# Changing side chains on a nanobody against Coenzyme PQQ synthesis D

The target is Coenzyme PQQ synthesis D from Bacteroides, possibly a single domain of it: MFGKSNNKINILDVTPIRRSHISTYIMDDGRVRLGILRFKSKWVNKYFLPKKISPEIKVPLDVHGSEVWKLIDGNRTIRKIIIQLATHFENQVDYEERIVTYLYQLKKDQLIDFLSAR

The starting nanobody, numbered sequentially along its chain: QVQLQESGGGLVQAGGSLRLSCAASGRTLGDYQIGWFRQAPGKEREFVATVRWSDGSTVYADFVKGRFTLSRDNAKNMVYLQMNSLKPEDTAVYYCGAGKGWYGSPRPSRYDYWGQGTQVTVSS

Modelled complex:
């Protein structure tokens, strides 16, 4: 009684959630910088080799990535995130695709997870 | 399309310095990150550092340990990798790559355009 859930689920109905090892820092200009605990992330360990290290890797997000990240709370579908950001992107034709691409990038980098769609 | 050309490689003694340049041309780089990778023979391409074009923010691999500094010159569409305190293990072909993204990523698959590479050789 199983199959691959992502083949049967509209990505827009998925709810992204931040992974627990990620800290969020909001800078004075409203941009976000992520803090990634070194020993909790396979991605960080592979590419940022952990020797003589601070406990966090800092990764700055740009203005677009910051606005999306602020809406990733485990309670809001990707569809709702896109709707809420229409004004920010001035309804540019490709903004939905840019947001979805970014969320997949975050998932691949183990910064977020996707909760089951309904 | 983005076109990338590296320069500045060469032979240097251990402890020395080199400055690599990556000239970018083509479309607007606003959503792009420009990153440096390196590849020694028989090894996978390894992330060195990346800079987001829009605001100049950087992400570095841990092995650089403050020895390498990445910067950009918006007016010239140039990215520079200043490499100091070079070690024989830094010997590799260095590539610059460009890819769209809203944060700096060490994954080579996130880069769609690549230069031809420049050889850096560090002798002991």
């Amino acid at each position: 009684m199983f199959g691959k859930s992502n083949n049967k689920i509209n990505i827009l109905d998925v709810t992204p959630i931040r992974r627990s090892h990620i800290s969020t820092y909001i800078m004075d200009d409203g941009r976000v910088r992520l803090g990634i605990l070194r020993f909790k992330s396979k991605w960080v360990n592979k590419y940022f080799l952990p020797k003589k290290i601070s406990p966090e890797i800092k990764v700055p997000l740009d203005v677009h990535g910051s606005e999306v990240w602020k809406l990733i709370d485990g309670n809001r579908t990707i569809r709702k995130i896109i709707i809420q950001l229409a004004t920010h992107f001035e309804n540019q034709v490709d903004y939905e695709e840019r947001i979805v691409t970014y969320l997949y990038q975050l998932k691949k980098d183990q910064l977020i997870d996707f909760l089951s769609a309904r | 399309q983005v076109q990338l050309q590296e320069s500045g490689g060469g032979l240097v003694q251990a402890g020395g310095s080199l400055r690599l340049s990556c000239a970018a041309s083509g479309r607007t780089l606003g959503d792009y990150q420009i990153g440096w990778f390196r590849q020694a023979p028989g090894k996978e391409r390894e992330f060195v550092a990346t800079v987001r074009w829009s605001d100049g923010s950087t992400v570095y691999a841990d092995f650089v340990k403050g020895r390498f500094t990445l910067s950009r010159d918006n007016a010239k569409n140039m990215v520079y990798l200043q490499m100091n305190s070079l070690k024989p293990e830094d010997t590799a072909v260095y590539y610059c790559g460009a890819g769209k993204g809203w944060y700096g990523s060490p994954r080579p698959s996130r880069y769609d355009y690549w230069g031809q590479g420049t050889q850096v050789t560090v002798s002991s």

All structures and outcomes here are computed predictions, with no experimental check.

## W102K and R110S

The first candidate changes two binder residues in CDR3. Trp102 lies against target Asp62, His64, Gly65, Phe89, Arg98, Ile99 and Tyr102, and its backbone hydrogen-bonds to that of Asp62. Arg110 hydrogen-bonds to target Gln105 and forms a salt bridge with Asp109.

The pair is strongly disfavored by the calculation, which finds no reliable placement for the binder. Losing the broad tryptophan ring is a plausible cause, but the two effects cannot be separated.

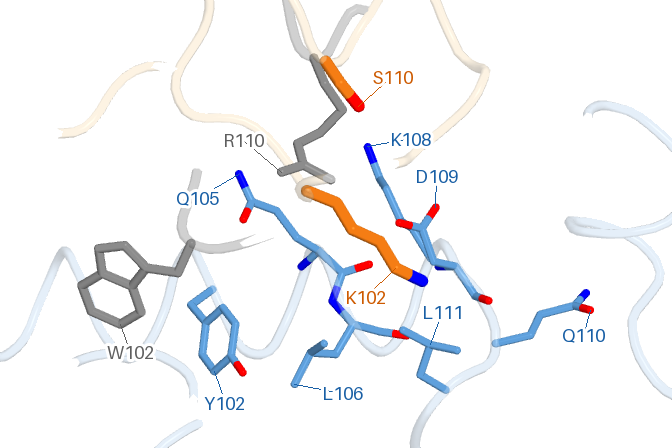
W102K and R110S overlaid on the earlier pose near target Tyr102, Gln105 and Asp109, with old side chains gray, new ones orange and target residues blue. These views use one predicted model apiece and draw its polar contacts as dashes; the text goes by what most predictions agree on, which may be fewer bonds.

## Q33R

Binder Gln33, in CDR1, has no consistent contact with the target.

With arginine here, predicted binding is greatly reduced and the pose becomes uncertain. The contacts do not explain why, though evidently a residue can matter without touching the target.

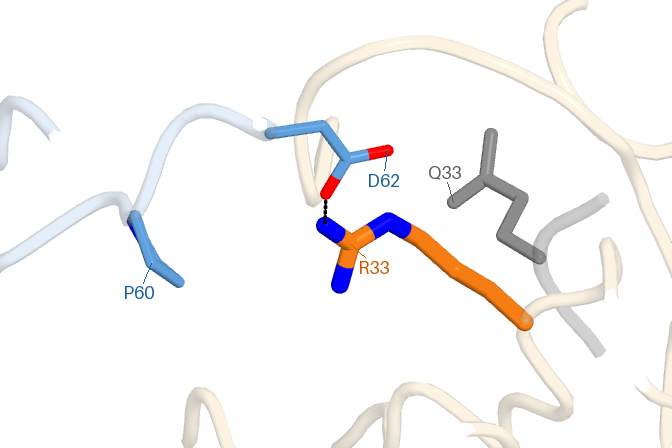
Q33R beside target Pro60 and Asp62.

## D55W

In CDR2, binder Asp55 forms a salt bridge with target Arg31.

The result is a large predicted loss, with no dependable model of the complex. Tryptophan removes the charge pairing and adds considerable bulk, and either could be responsible.

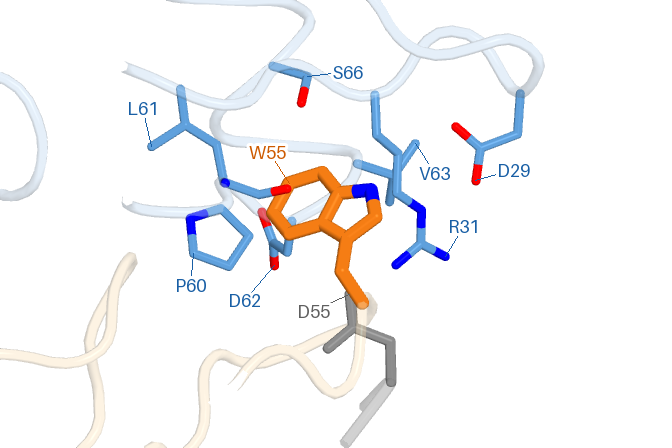
D55W superimposed on the earlier pose, near target Asp29, Arg31 and Pro60.

## Y103R

Binder Tyr103, in CDR3, rests against target Val59, Leu61, Tyr102, Leu106, Asp109 and Leu111. It also hydrogen-bonds to Asp109 and the backbone of Gln105.

This candidate is predicted to bind far worse, and its position on the target is unresolved. Arginine could in principle pair with Asp109, but its charge probably suits the surrounding valine and leucines poorly.

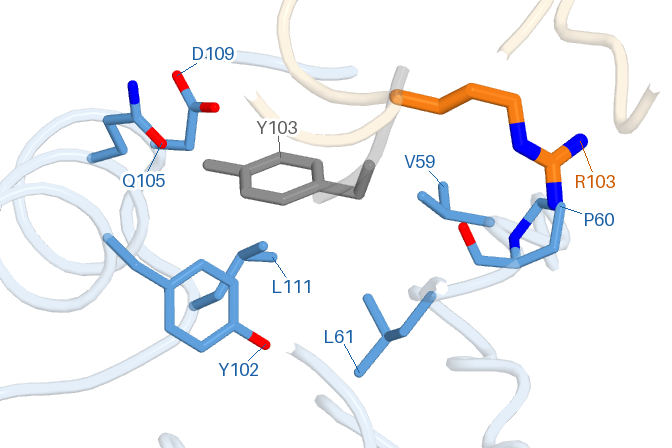
Y103R overlaid on the earlier pose, among target Val59, Leu61, Asp109 and Leu111.

## Y103S

The same binder tyrosine, with its hydrophobic contacts and hydrogen bonds, now becomes serine.

The predicted effect is strongly negative, and no convincing pose emerges. Serine keeps a hydroxyl, but is likely too short to fill the pocket or reach the same partners.

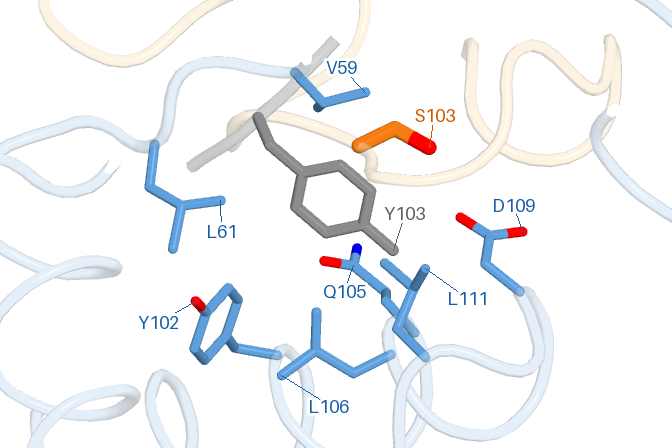
Y103S placed on the earlier pose, with target Leu61, Tyr102, Leu106 and Asp109.

## G101E and Y103K

Binder Gly101, in CDR3, only grazes target Gln105. It becomes glutamate, while lysine replaces Tyr103 in the hydrophobic pocket.

Predicted binding falls sharply, leaving no trustworthy pose. Losing the tyrosine could be enough to account for this, so the candidate says little about Glu101.

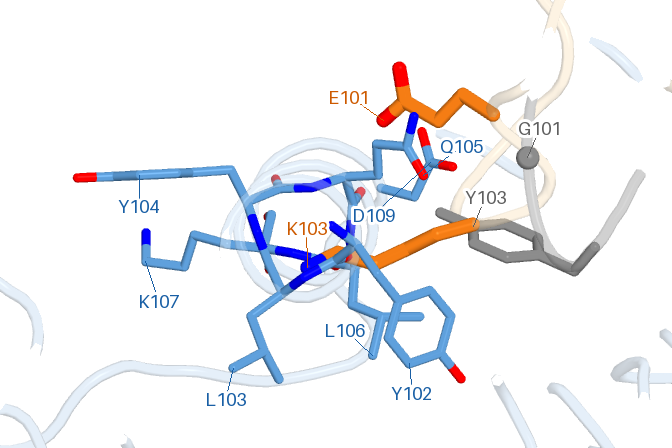
G101E and Y103K overlaid on the earlier pose, beside target Tyr102, Gln105, Leu106 and Asp109.

## R110E

This change reverses the charge of binder Arg110, the partner of target Gln105 and Asp109.

The calculation heavily disfavors it and cannot settle on a binding mode. Glutamate would put a negative charge next to Asp109, probably turning attraction into repulsion.

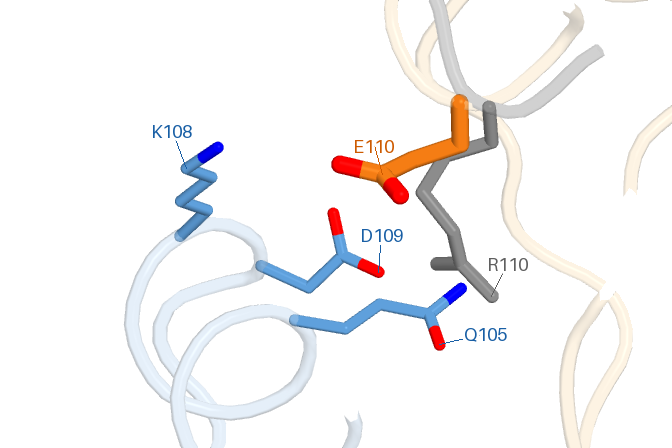
R110E with target Gln105, Lys108 and Asp109.

## W102F

Binder Trp102, whose neighbors include target His64, Phe89 and Ile99, gives way to a smaller aromatic residue.

Even this conservative change brings a large predicted loss and an uncertain pose. Aromatic character alone seems insufficient: the site may need the full breadth of tryptophan's fused rings.

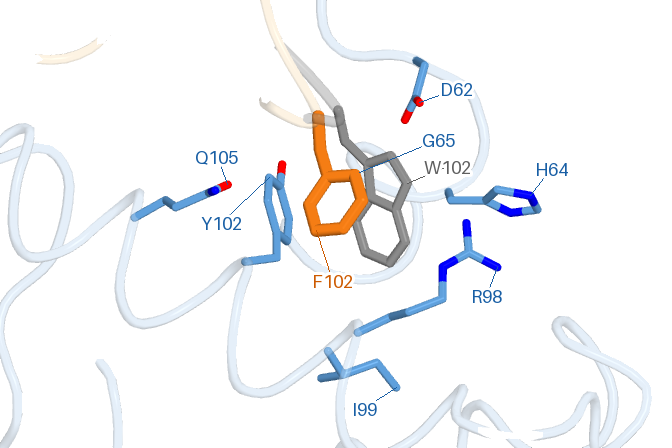
W102F among target Asp62, His64, Arg98, Ile99 and Tyr102.

## R107N

Binder Arg107, in CDR3, lies against target Trp43 and Tyr47 and forms a salt bridge with Asp109.

The candidate is predicted to bind better and becomes the running best. Asn107 gives up the aromatic contacts and hydrogen-bonds to Asp109. Elsewhere, the backbone of binder Ser109 gains a hydrogen bond to target Lys108, while binder Arg52 loses one to the backbone of target Pro60. A shorter, neutral side chain may let the loop sit more comfortably against this helix.

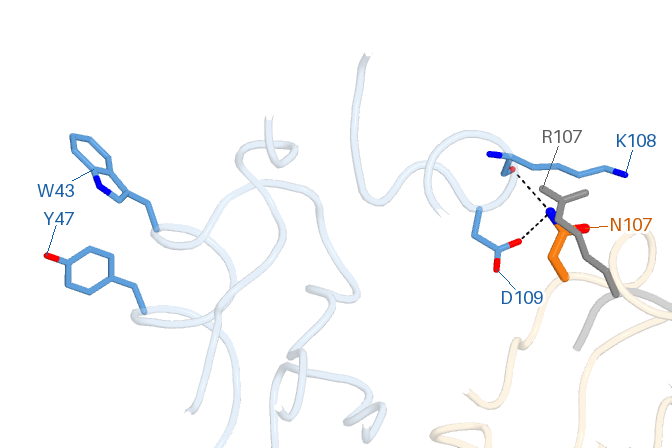
R107N near target Trp43, Tyr47, Lys108 and Asp109.

## Y103L

With R107N carried forward, leucine replaces binder Tyr103, which contacts the target's hydrophobic pocket and hydrogen-bonds to Gln105 and Asp109.

Against the running best, predicted binding is much reduced, and the binder has no clear placement. Leucine is hydrophobic but lacks both ring and hydroxyl, suggesting that the pocket needs tyrosine's shape, its hydrogen bonding, or both.

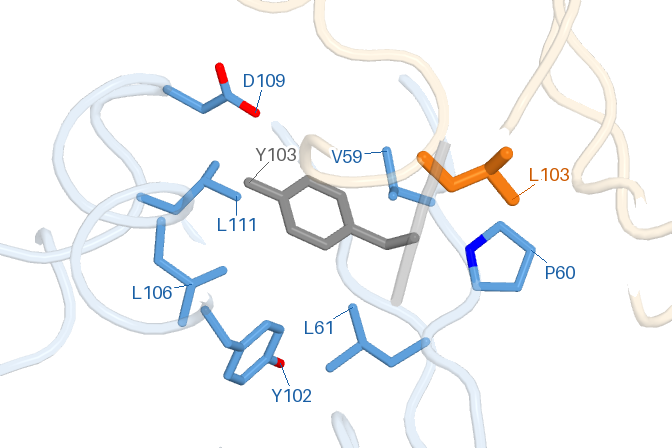
Y103L superimposed on the earlier pose, among target Val59, Leu61, Leu106 and Leu111.

## D55N and Y103E

Here binder Asp55, paired with target Arg31, becomes neutral, and the pocket-filling Tyr103 becomes acidic.

The combination is strongly disfavored and yields no credible pose. Glutamate among hydrophobic residues and beside target Asp109 is a likely liability. The cost of D55N alone remains unknown.

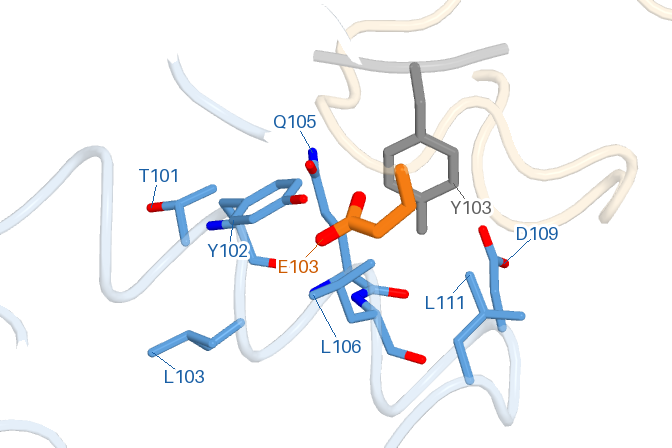
Y103E overlaid on the earlier pose, near target Tyr102, Leu106, Asp109 and Leu111.

## N107T and R110V

In the running best, binder Asn107 hydrogen-bonds to target Asp109. Binder Arg110 touches Gln105 and makes a salt bridge with that same aspartate.

The predicted effect is negative, though milder than the earlier losses. Thr107 keeps a hydrogen bond to Asp109, whereas Val110 touches only Gln105. Binder Val59 and Asp62 also lose close contacts with target Val59 and Arg38, respectively. Valine's inability to make side-chain hydrogen bonds may matter, but neither change is tested alone.

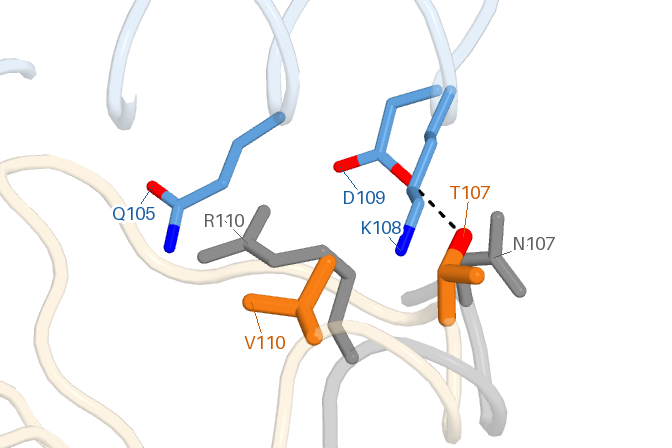
N107T and R110V beside target Gln105, Lys108 and Asp109.

## N107Y

Binder Asn107, hydrogen-bonded to target Asp109, is now exchanged for a large aromatic residue.

This candidate is predicted to bind far worse. Tyr107 leans against Asp109 without the hydrogen bond. Binder Pro106 gains contact with target Val59, but binder Tyr103 no longer sits snugly against Asp109, and the bond from binder Ser109 to target Lys108 disappears. The ring probably crowds the loop out of position.

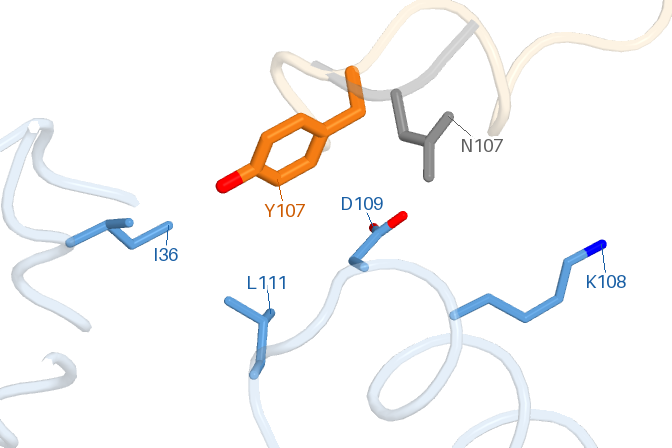
N107Y with target Ile36, Lys108, Asp109 and Leu111.

## G101L

Binder Gly101, which has only glancing contact with target Gln105, becomes leucine.

Predicted binding is improved, and G101L joins R107N in the running best. Leu101 nestles against Gln105, as binder Tyr103 now does too. Filling this space apparently outweighs some costs: binder Asp31 and Arg110 approach like charges on target Asp62 and Lys108, respectively, and the contacts from binder Ser109 to Lys108 and binder Val59 to target Val59 are lost.

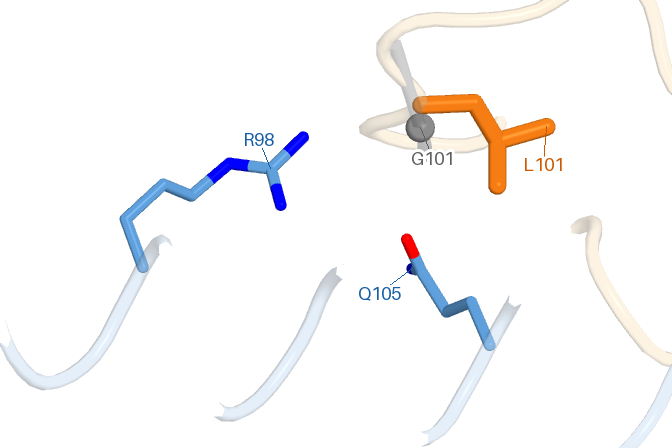
G101L next to target Arg98 and Gln105.

## K100Q and R110N

Binder Lys100, in CDR3, hydrogen-bonds through its backbone to target Arg98 and Gln105, with its positive charge close to Arg98. Binder Arg110 touches Gln105 and pairs with Asp109, but sits near the positive Lys108.

Together the changes give a predicted gain, and both are kept. Gln100 preserves the backbone bonds, while Asn110 hydrogen-bonds to Lys108, Asp109 and the backbone of Gln105. Binder Asn107 and Ser109 also gain hydrogen bonds with Lys108, although binder Val59 loses contact with target Pro60. Neutral amides plausibly relieve repulsion while keeping polar contacts, but neither change can take sole credit.

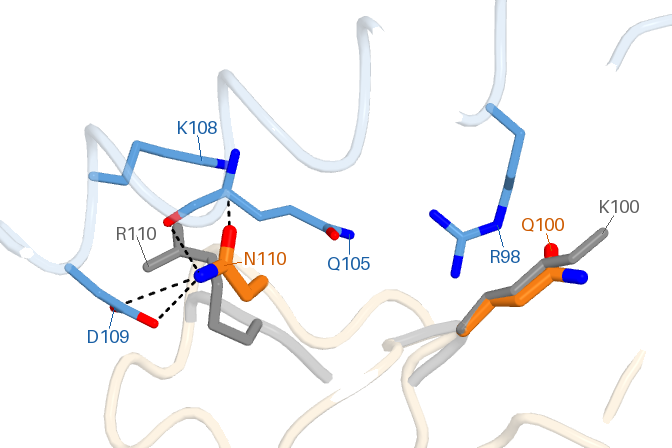
K100Q and R110N with target Arg98, Gln105, Lys108 and Asp109.

## The overall best design

The best design carries K100Q, G101L, R107N and R110N: QVQLQESGGGLVQAGGSLRLSCAASGRTLGDYQIGWFRQAPGKEREFVATVRWSDGSTVYADFVKGRFTLSRDNAKNMVYLQMNSLKPEDTAVYYCGAGQLWYGSPNPSNYDYWGQGTQVTVSS

It is predicted to bind far better than the starting nanobody, and its interface is modelled with confidence.

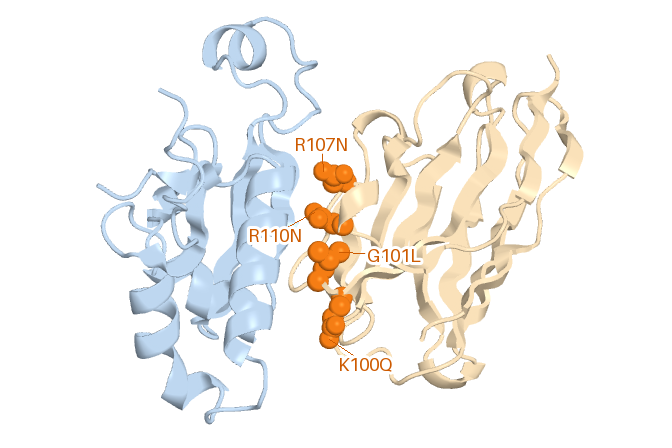
The final complex, with the target pale blue, the binder pale orange and the changed side chains as orange spheres.

## What this target wants

The predictions favor an aromatic core in CDR3. Binder Trp102 covers the patch around target His64, Phe89 and Ile99, while Tyr103 fills the pocket lined by Val59, Leu61, Leu106 and Leu111. Every candidate replacing either fares much worse in the calculation. Beside them, leucine is favored over glycine at binder position 101, against target Gln105.

Around that core, the target presents mixed charges at Arg98, Lys108 and Asp109. Neutral hydrogen-bonding side chains are favored here: asparagine at binder position 107 and, tested as a pair, glutamine at 100 and asparagine at 110. Farther out, binder Asp31, Asp55 and Asp62 retain modelled salt bridges with target Arg98, Arg31 and Arg38, respectively.

On the binder, the predictions argue against arginine at 33, tryptophan at 55, tyrosine at 107 and glutamate at 110.